Engineer: Which surface of this Streptomyces WYL domain-containing protein does the binder cover? Here are the starting sequences.

Target: MSPKGWPVFGPFATDTEEIVAGWAKQLPYSDVRQLAHAIDTGEAVTVDYVATSGNRTLRTLSRLVLDPPHLEAWCHLRDAERVFTLSRIHGVMPG

Antibody Fv: VH: QVQLVQSGAEVKKPGSSVKVSCKASGYTSRYSTMNWVRQAPGQGLEWMGEIDPKSGDTYYNEKFKAKATITADKSTSTAYMELSSLRSEDTAVYYCARSIGIRRRYLRYWGQGTTVTVSS VL: DIQMTQSPSSLSASVGDRVTITCRASQDIDDYLNWYQQKPGKAPKLLIYYADLLTSGVPSRFSGSGSGTDFTFTISSLQPEDIATYFCQQGEDLPWTFGGGTKVEIK

Here is the predicted structure of the unmutated complex.
Amino acid sequence: MSPKGWPVFGPFATDTEEIVAGWAKQLPYSDVRQLAHAIDTGEAVTVDYVATSGNRTLRTLSRLVLDPPHLEAWCHLRDAERVFTLSRIHGVMPG
Amino acid sequence: QVQLVQSGAEVKKPGSSVKVSCKASGYTSRYSTMNWVRQAPGQGLEWMGEIDPKSGDTYYNEKFKAKATITADKSTSTAYMELSSLRSEDTAVYYCARSIGIRRRYLRYWGQGTTVTVSS
Amino acid sequence: DIQMTQSPSSLSASVGDRVTITCRASQDIDDYLNWYQQKPGKAPKLLIYYADLLTSGVPSRFSGSGSGTDFTFTISSLQPEDIATYFCQQGEDLPWTFGGGTKVEIK
């Protein structure tokens, strides 16, 4: 495995993985794969997010819409749709 | 690489109807709708309505509800808008536009427009 | 329906000037205000959504701000290719409605 768990021998498993990887270069492959899966399926996911203010929070997100450099989602912390910058996501966990 | 390609310009007589098509490619949003927007000559933009291509559910601007019928064919990724009982006031450019937000609040991708001219 | 009042209806400015366009909603629309650019003979193009978010590929000289009822669109240094009509659009409540547009020209 390369640094951050990136595949050494092949392309990404999905187009969504490739896009997420390109815009969220701070994420290891396992996190890229999990976020891409949530985008493709609509399933919930929890992200570790650093806002422009510098505040760091865990955000449980559903109904994900990928439009780089952004990710729009229903944010369960705020009970509202919110837009996230892909390069500010620093961890991805199951929802 | 979302593309929306619309059918060509139409010249119609009053009282007739026209059906404009909009073929979509390259989008992946689960929550997207196809929207229709009118622009009369020298005027601004008016939202006419939308269709969810997965369910076929529609929502119309009341101003256009009696004029326009919006449909979709999932097998060809094509949306349609039919305008009935055409009058000279229906002369406009008609755009299709694809929303991608989870609440469909913004029109991310636009077709090139179809000019419909109604003259006697 | 939510009415959008856009001003000015037209403006003329020099290359390099700061250009400001305003949009006012008839009721609170939170930050659900979008900005489109329409060049002559072309379809509108989304530049900014949710008041201040730039779509991919939009130059950084374009910006937006505001919330509630009062919104501002700014071109920090006008370029010749920015000649267009600009429209705001509210996304708070159906039917979606647009401002009347602002035609931007070069002196």
């Amino acid at each position: 495995m390369s640094p951050k768990g990136w595949p050494v021998f092949g392309p990404f498993a999905t187009d969504t993985e490739e896009i997420v990887a390109g815009w969220a270069k701070q994420l290891p492959y396992s996190d890229v794969r999990q976020l891409a899966h949530a985008i493709d399926t609509g399933e919930a996911v929890t992200v570790d997010y650093v806002a422009t203010s510098g505040n760091r929070t865990l955000r449980t997100l559903s109904r994900l819409v990928l439009d780089p450099p952004h990710l729009e989602a229903w944010c369960h912390l705020r009970d509202a749709e919110r837009v996230f910058t892909l390069s500010r996501i620093h961890g991805v966990m199951p929802g | 690489q979302v593309q929306l390609v619309q059918s060509g310009a139409e010249v119609k007589k009053p009282g007739s109807s026209v059906k404009v098509s909009c073929k979509a490619s390259g989008y992946t949003s689960r929550y997207s709708t196809m929207n229709w927007v009118r622009q009369a000559p020298g005027q601004g933009l008016e939202w006419m309505g939308e269709i969810d291509p997965k369910s076929g559910d529609t929502y119309y601007n009341e101003k256009f509800k009696a004029k326009a019928t919006i449909t979709a064919d999932k097998s060809t990724s094509t949306a349609y808008m039919e305008l009935s009982s055409l009058r000279s006031e229906d002369t406009a450019v008609y755009y299709c536009a694809r929303s991608i937000g989870i609440r469909r609040r913004y029109l991310r991708y636009w077709g090139q427009g179809t000019t419909v001219t109604v003259s006697s | 329906d939510i009415q959008m009042t856009q001003s000015p209806s037209s403006l003329s400015a020099s290359v390099g000037d700061r250009v400001t366009i305003t949009c006012r909603a008839s009721q609170d629309i939170d930050d659900y205000l979008n900005w489109y650019q329409q060049k002559p003979g072309k379809a509108p193009k989304l530049l900014i959504y949710y008041a201040d978010l730039l779509t991919s590929g939009v130059p950084s000289r374009f910006s937006g701000s505001g919330s509630g009822t009062d919104f501002t669109f700014t071109i920090s240094s006008l370029q010749p290719e920015d000649i267009a009509t600009y429209f705001c659009q509210q996304g708070e409540d159906l039917p979606w409605t647009f401002g009347g547009g602002t035609k931007v020209e070069i002196k």

Analyst: Mainly a stretch of strands and loops, where acidic D67, E72 and E81 lie among R63, V65, H70 and V83. H: and L: mark the antibody's heavy and light chains, target residues have no prefix, and numbering is sequential along each chain. All structures and binding outcomes here are computed, not measured. Each step is built on and compared with the best design so far.

Engineer: What do H:Y106R and L:Y32H do?

Analyst: Together they are predicted to strengthen binding, and both carry forward. In CDR-H3, H:Y106 only hydrogen-bonds to E72, whereas arginine forms salt bridges with both D67 and E72. In CDR-L1, histidine gives up most of the tyrosine's packing on E81, while L:Y50 gains a hydrogen bond there. The added positive charge plausibly helps, though neither mutation is tested alone.

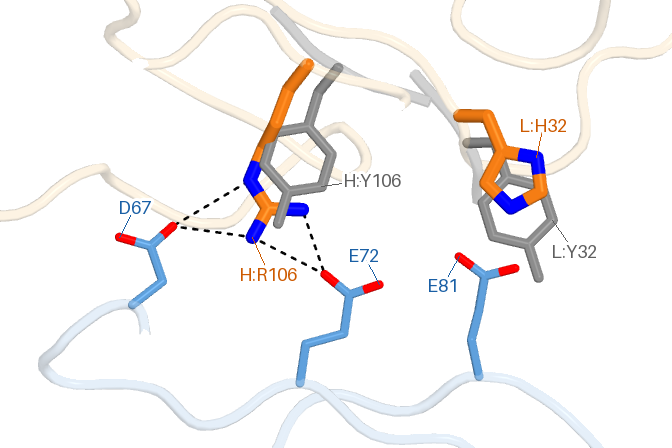
H:Y106R and L:Y32H near D67, E72 and E81, with old side chains gray, new ones orange and target residues blue. Throughout, dashed lines are the polar contacts of just the one model drawn; the discussion ignores those that don't recur across predictions.

Engineer: How about H:R105Y with L:Y50N?

Analyst: Predicted binding weakens sharply, so both are dropped. H:R105 had a salt bridge with E81, and L:Y50, in CDR-L2, hydrogen-bonded to E72 and E81 while resting against them and V83. The mutant has no reliable modelled placement, so its contacts are unknown.

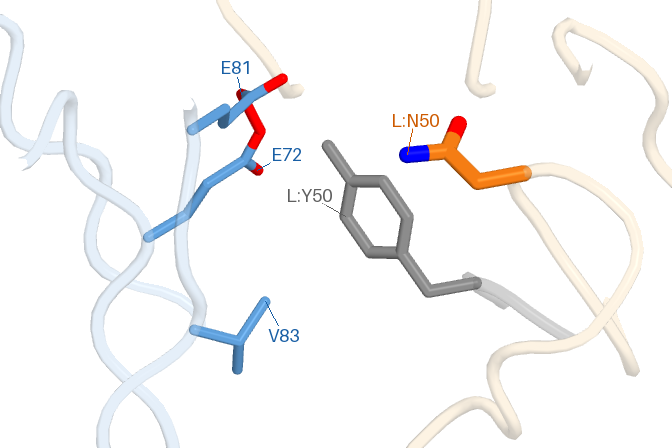
L:Y50N with target residues E72, E81 and V83.

Engineer: And H:I102F, in CDR-H3?

Analyst: Predicted binding is essentially unchanged, and isoleucine stays. It makes backbone hydrogen bonds to R63 and E72 and packs against those two, V65, W74 and E81. Phenylalanine keeps only the packing on R63, while H:R30 gains a hydrogen bond to the T41 backbone. The contacts don't explain why so much loss is tolerated.

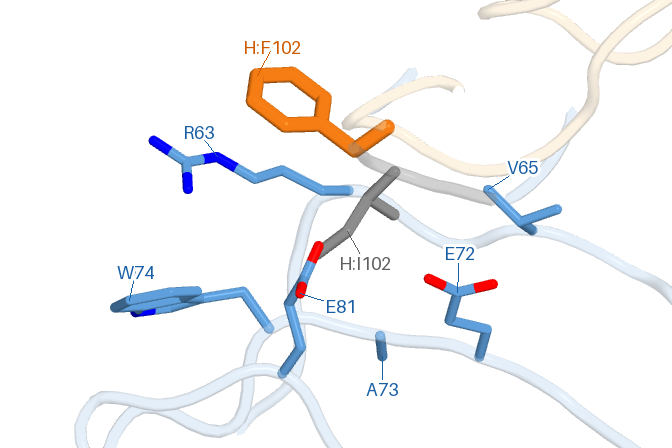
H:I102F among R63, V65, E72, A73, W74 and E81.

Engineer: What happens with H:R105N?

Analyst: It is predicted to weaken binding and is discarded. Short, neutral asparagine loses the E81 salt bridge and finds no lasting partner. E81 also trades its hydrogen bond with L:Y50 for one with L:H32. Arginine's reach and charge seem to matter here.

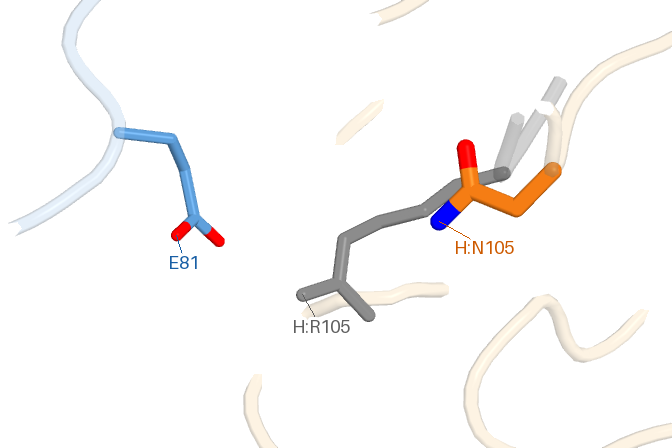
H:R105N beside target residue E81.

Engineer: Suppose we combine H:R103E and L:H32Y?

Analyst: Weaker binding is predicted, so neither stays. In CDR-H3, position 103 swaps its salt bridge with E81 for one with R63, and the restored L:Y32 hydrogen-bonds to E81. The glutamate still lies against E81, so repulsion may outweigh the new bonds, although the two mutations aren't separated.

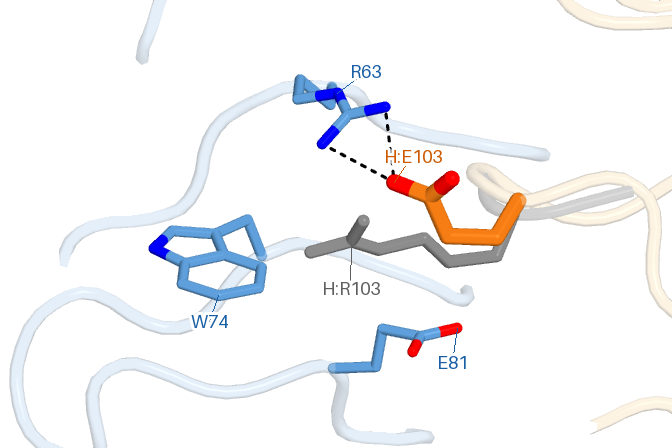
H:R103E near R63, W74 and E81.

Engineer: What about L:Y49R, in the framework?

Analyst: This is predicted to weaken binding, and tyrosine remains. Arginine keeps the hydrogen bond to H70 and adds a salt bridge to D67 and a hydrogen bond to its backbone. However, H:I102 loses its R63 hydrogen bond and W74 packing, and L:Y50 its E81 hydrogen bond. D67 already pairs with two arginines, so a third may disturb more than it adds.

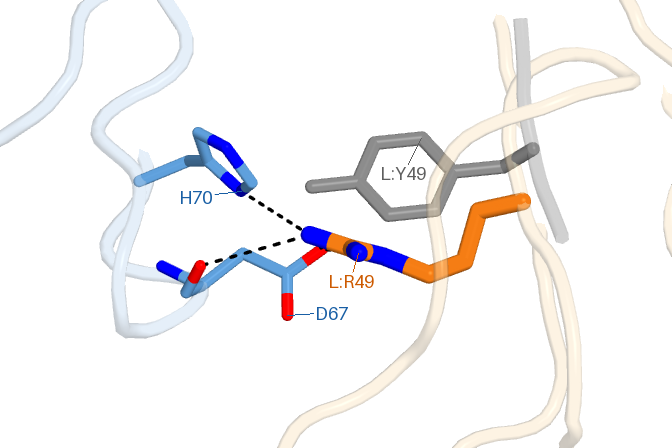
L:Y49R with D67 and H70.

Engineer: How do H:S29A and L:Y50D fare?

Analyst: The pair weakens predicted binding and is set aside. In CDR-H1, serine only grazed V65, and alanine makes no stable contact. Aspartate loses everything L:Y50 did at E72, E81 and V83, and H:I102 loses some hold on R63 and V65. Replacing a ring with an acid beside two glutamates is the likelier cause.

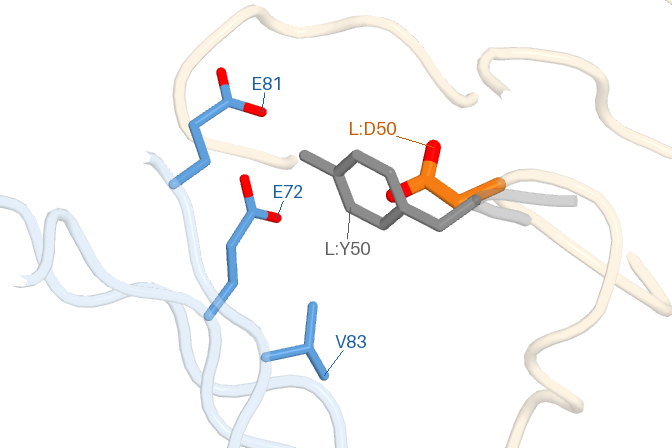
L:Y50D near E72, E81 and V83.

Engineer: What does H:R108Y do?

Analyst: It is predicted to weaken binding severely, so arginine stays. This CDR-H3 residue forms a salt bridge with D67, which neutral tyrosine cannot supply. The mutant's position on the target is too uncertain to read contacts from, but the result suggests that this charge pair is an anchor.

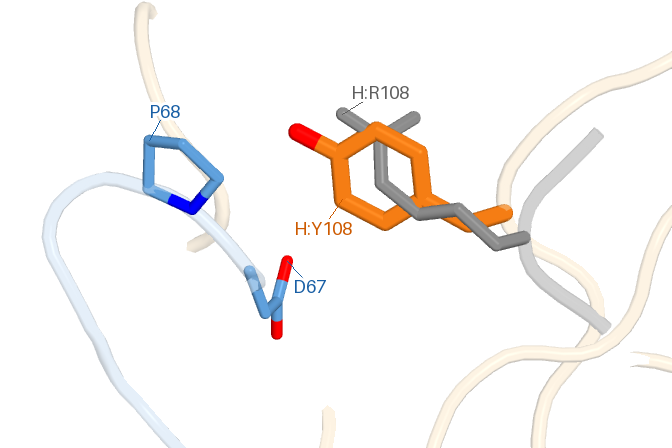
H:R108Y beside D67 and P68.

Engineer: And H:Y31F with L:L53Y?

Analyst: Predicted binding hardly moves, and neither is adopted. In CDR-H1, phenylalanine lies against R63 and V65 as tyrosine did. In CDR-L2, tyrosine covers H70 and V83 as leucine did. H:R30 and H:I102 shed some contacts, but both mutated sites appear to accept another sizeable side chain that can pack.

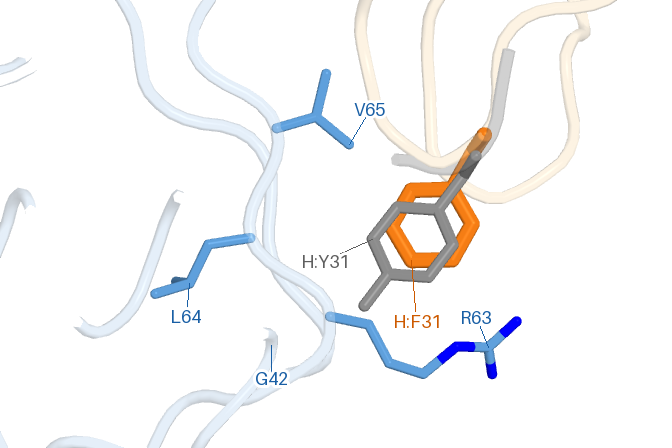
H:Y31F with G42, R63, L64 and V65.

Engineer: What comes of H:I102V and L:L54F?

Analyst: They are predicted to strengthen binding and join the best design so far. The smaller valine keeps both backbone hydrogen bonds and the packing on R63, E72 and E81, exchanging V65 and W74 for A73. In CDR-L2, leucine brushed H70, and phenylalanine brushes P69 too. H:R104 moves near the like-charged R63. These contacts don't clearly explain the gain or assign it to either mutation.

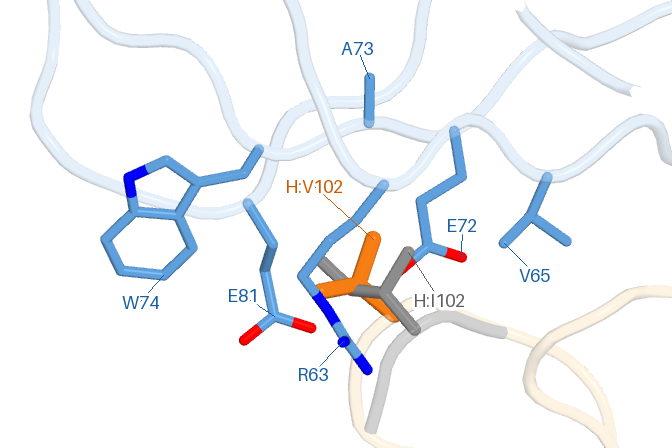
H:I102V among R63, V65, E72, A73, W74 and E81.

Engineer: What about H:S29Y?

Analyst: Stronger binding is predicted, and the tyrosine is kept. Where serine hardly reached V65, the ring packs against it, and the residue hydrogen-bonds to the L66 backbone. Nearby H:Y27 gains packing and a hydrogen bond with T16. The larger side chain seems to fill unused space and settle CDR-H1 against a target helix.

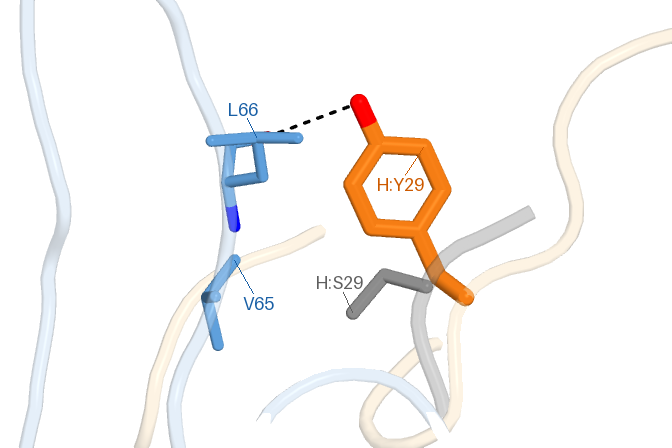
H:S29Y with V65 and L66.

Engineer: How does H:R106N with L:L53Q turn out?

Analyst: Predicted binding becomes much weaker, so both are rejected. Asparagine loses the salt bridges to D67 and E72, and glutamine keeps V83 but lets go of H70. H:V102 also comes away from E72 and A73. Losing the charge between two acids probably dominates, though glutamine may contribute.

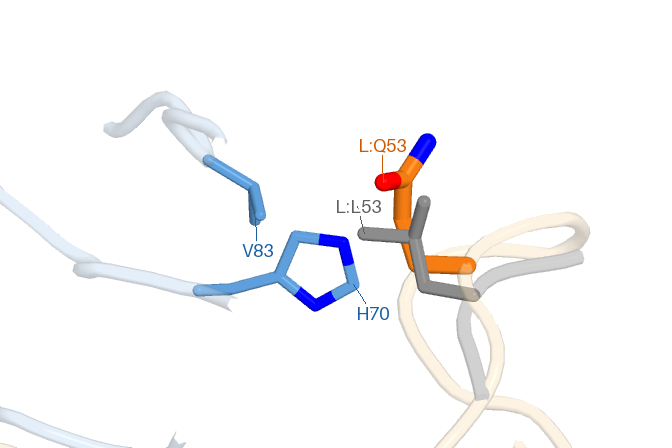
L:L53Q near H70 and V83.

Engineer: And H:G101A together with L:Y50F?

Analyst: These are predicted to weaken binding greatly, and neither carries forward. In CDR-H3, alanine only skims V65 and E72, as glycine did. Phenylalanine still packs on E72 and V83 but, lacking a hydroxyl, loses both glutamate hydrogen bonds. H:V102 slips off E72, and H:Y29 off V65. The missing hydroxyl could be responsible, as could a methyl group that constrains the loop.

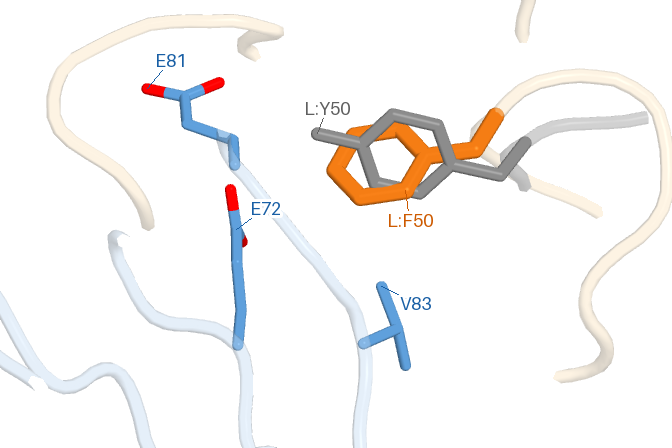
L:Y50F with E72, E81 and V83.

Engineer: What follows from H:Y27H and L:F54L?

Analyst: The prediction is weaker binding, so both are left out. H:Y27 lay against D15, T16 and I19 and hydrogen-bonded to T16, while histidine holds none of them. Leucine loses the faint P69 contact, and L:S56 leaves W23. Both changes reduce coverage of the target's helices or nearby loop, and either could matter.

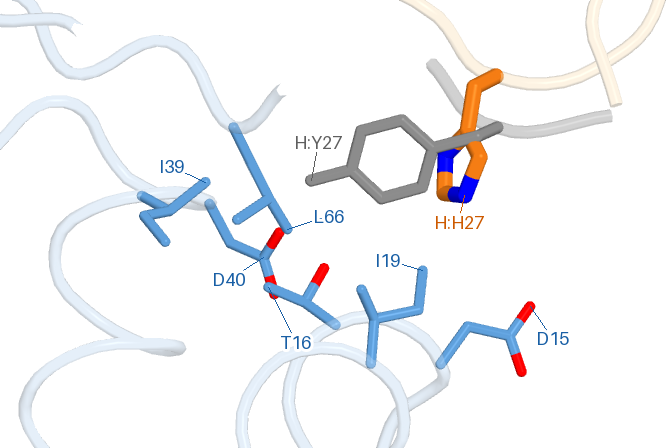
H:Y27H near D15, T16, I19 and L66.

Engineer: What about H:Y27Q with H:R103T?

Analyst: This pair is predicted to weaken binding and is not kept. Glutamine only grazes I19 and L66, giving up the tyrosine's hold on the helix. Threonine reduces the E81 salt bridge to a hydrogen bond. Both losses plausibly count.

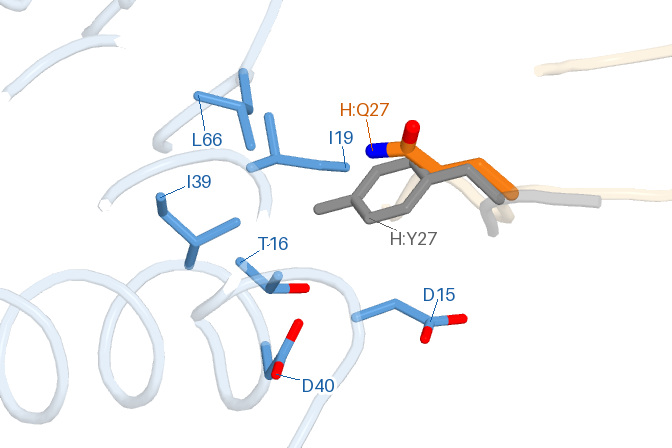
H:Y27Q near D15, T16, I19 and L66.

Engineer: Which design is best overall?

Analyst: The one carrying H:S29Y, H:I102V, H:Y106R, L:Y32H and L:L54F. It is predicted to bind far more strongly than the start, with a confidently modelled interface.

Final design: VH: QVQLVQSGAEVKKPGSSVKVSCKASGYTYRYSTMNWVRQAPGQGLEWMGEIDPKSGDTYYNEKFKAKATITADKSTSTAYMELSSLRSEDTAVYYCARSIGVRRRRLRYWGQGTTVTVSS VL: DIQMTQSPSSLSASVGDRVTITCRASQDIDDHLNWYQQKPGKAPKLLIYYADLFTSGVPSRFSGSGSGTDFTFTISSLQPEDIATYFCQQGEDLPWTFGGGTKVEIK

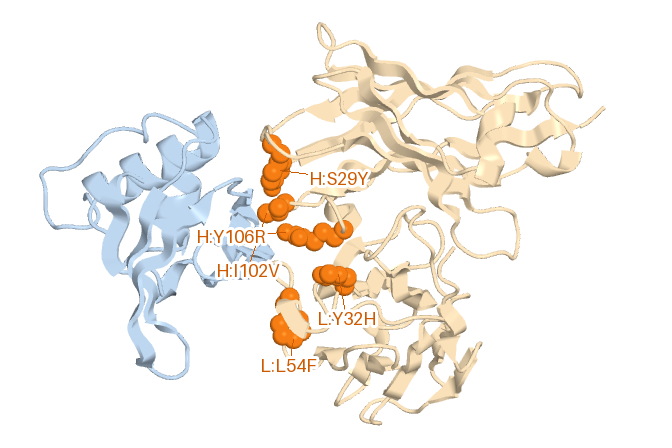
The whole final complex, with the target pale blue, the binder pale orange and side chains that differ from the start as orange spheres.

Engineer: So what does this target want from a binder?

Analyst: The predictions favor CDR-H3 arginines facing its acids: H:R103 and H:R105 at E81, H:R106 between D67 and E72, and H:R108 at D67. Single mutations support this for H:R105 and H:R108. They also favor tyrosines that both pack and hydrogen-bond: H:Y29 at V65 and L66, H:Y27 at the helix around T16, and L:Y50 at E72 and E81, though the evidence for the last two comes from paired mutations.

Positions H:31 and L:53 appear to accept different bulky side chains, and H:102 tolerates several hydrophobic ones, with valine in the best design. The predictions argue against removing those arginines, placing acids beside E72 or E81, and crowding D67 with another arginine from L:49. A new salt bridge can still come with weaker predicted binding when neighboring contacts are lost.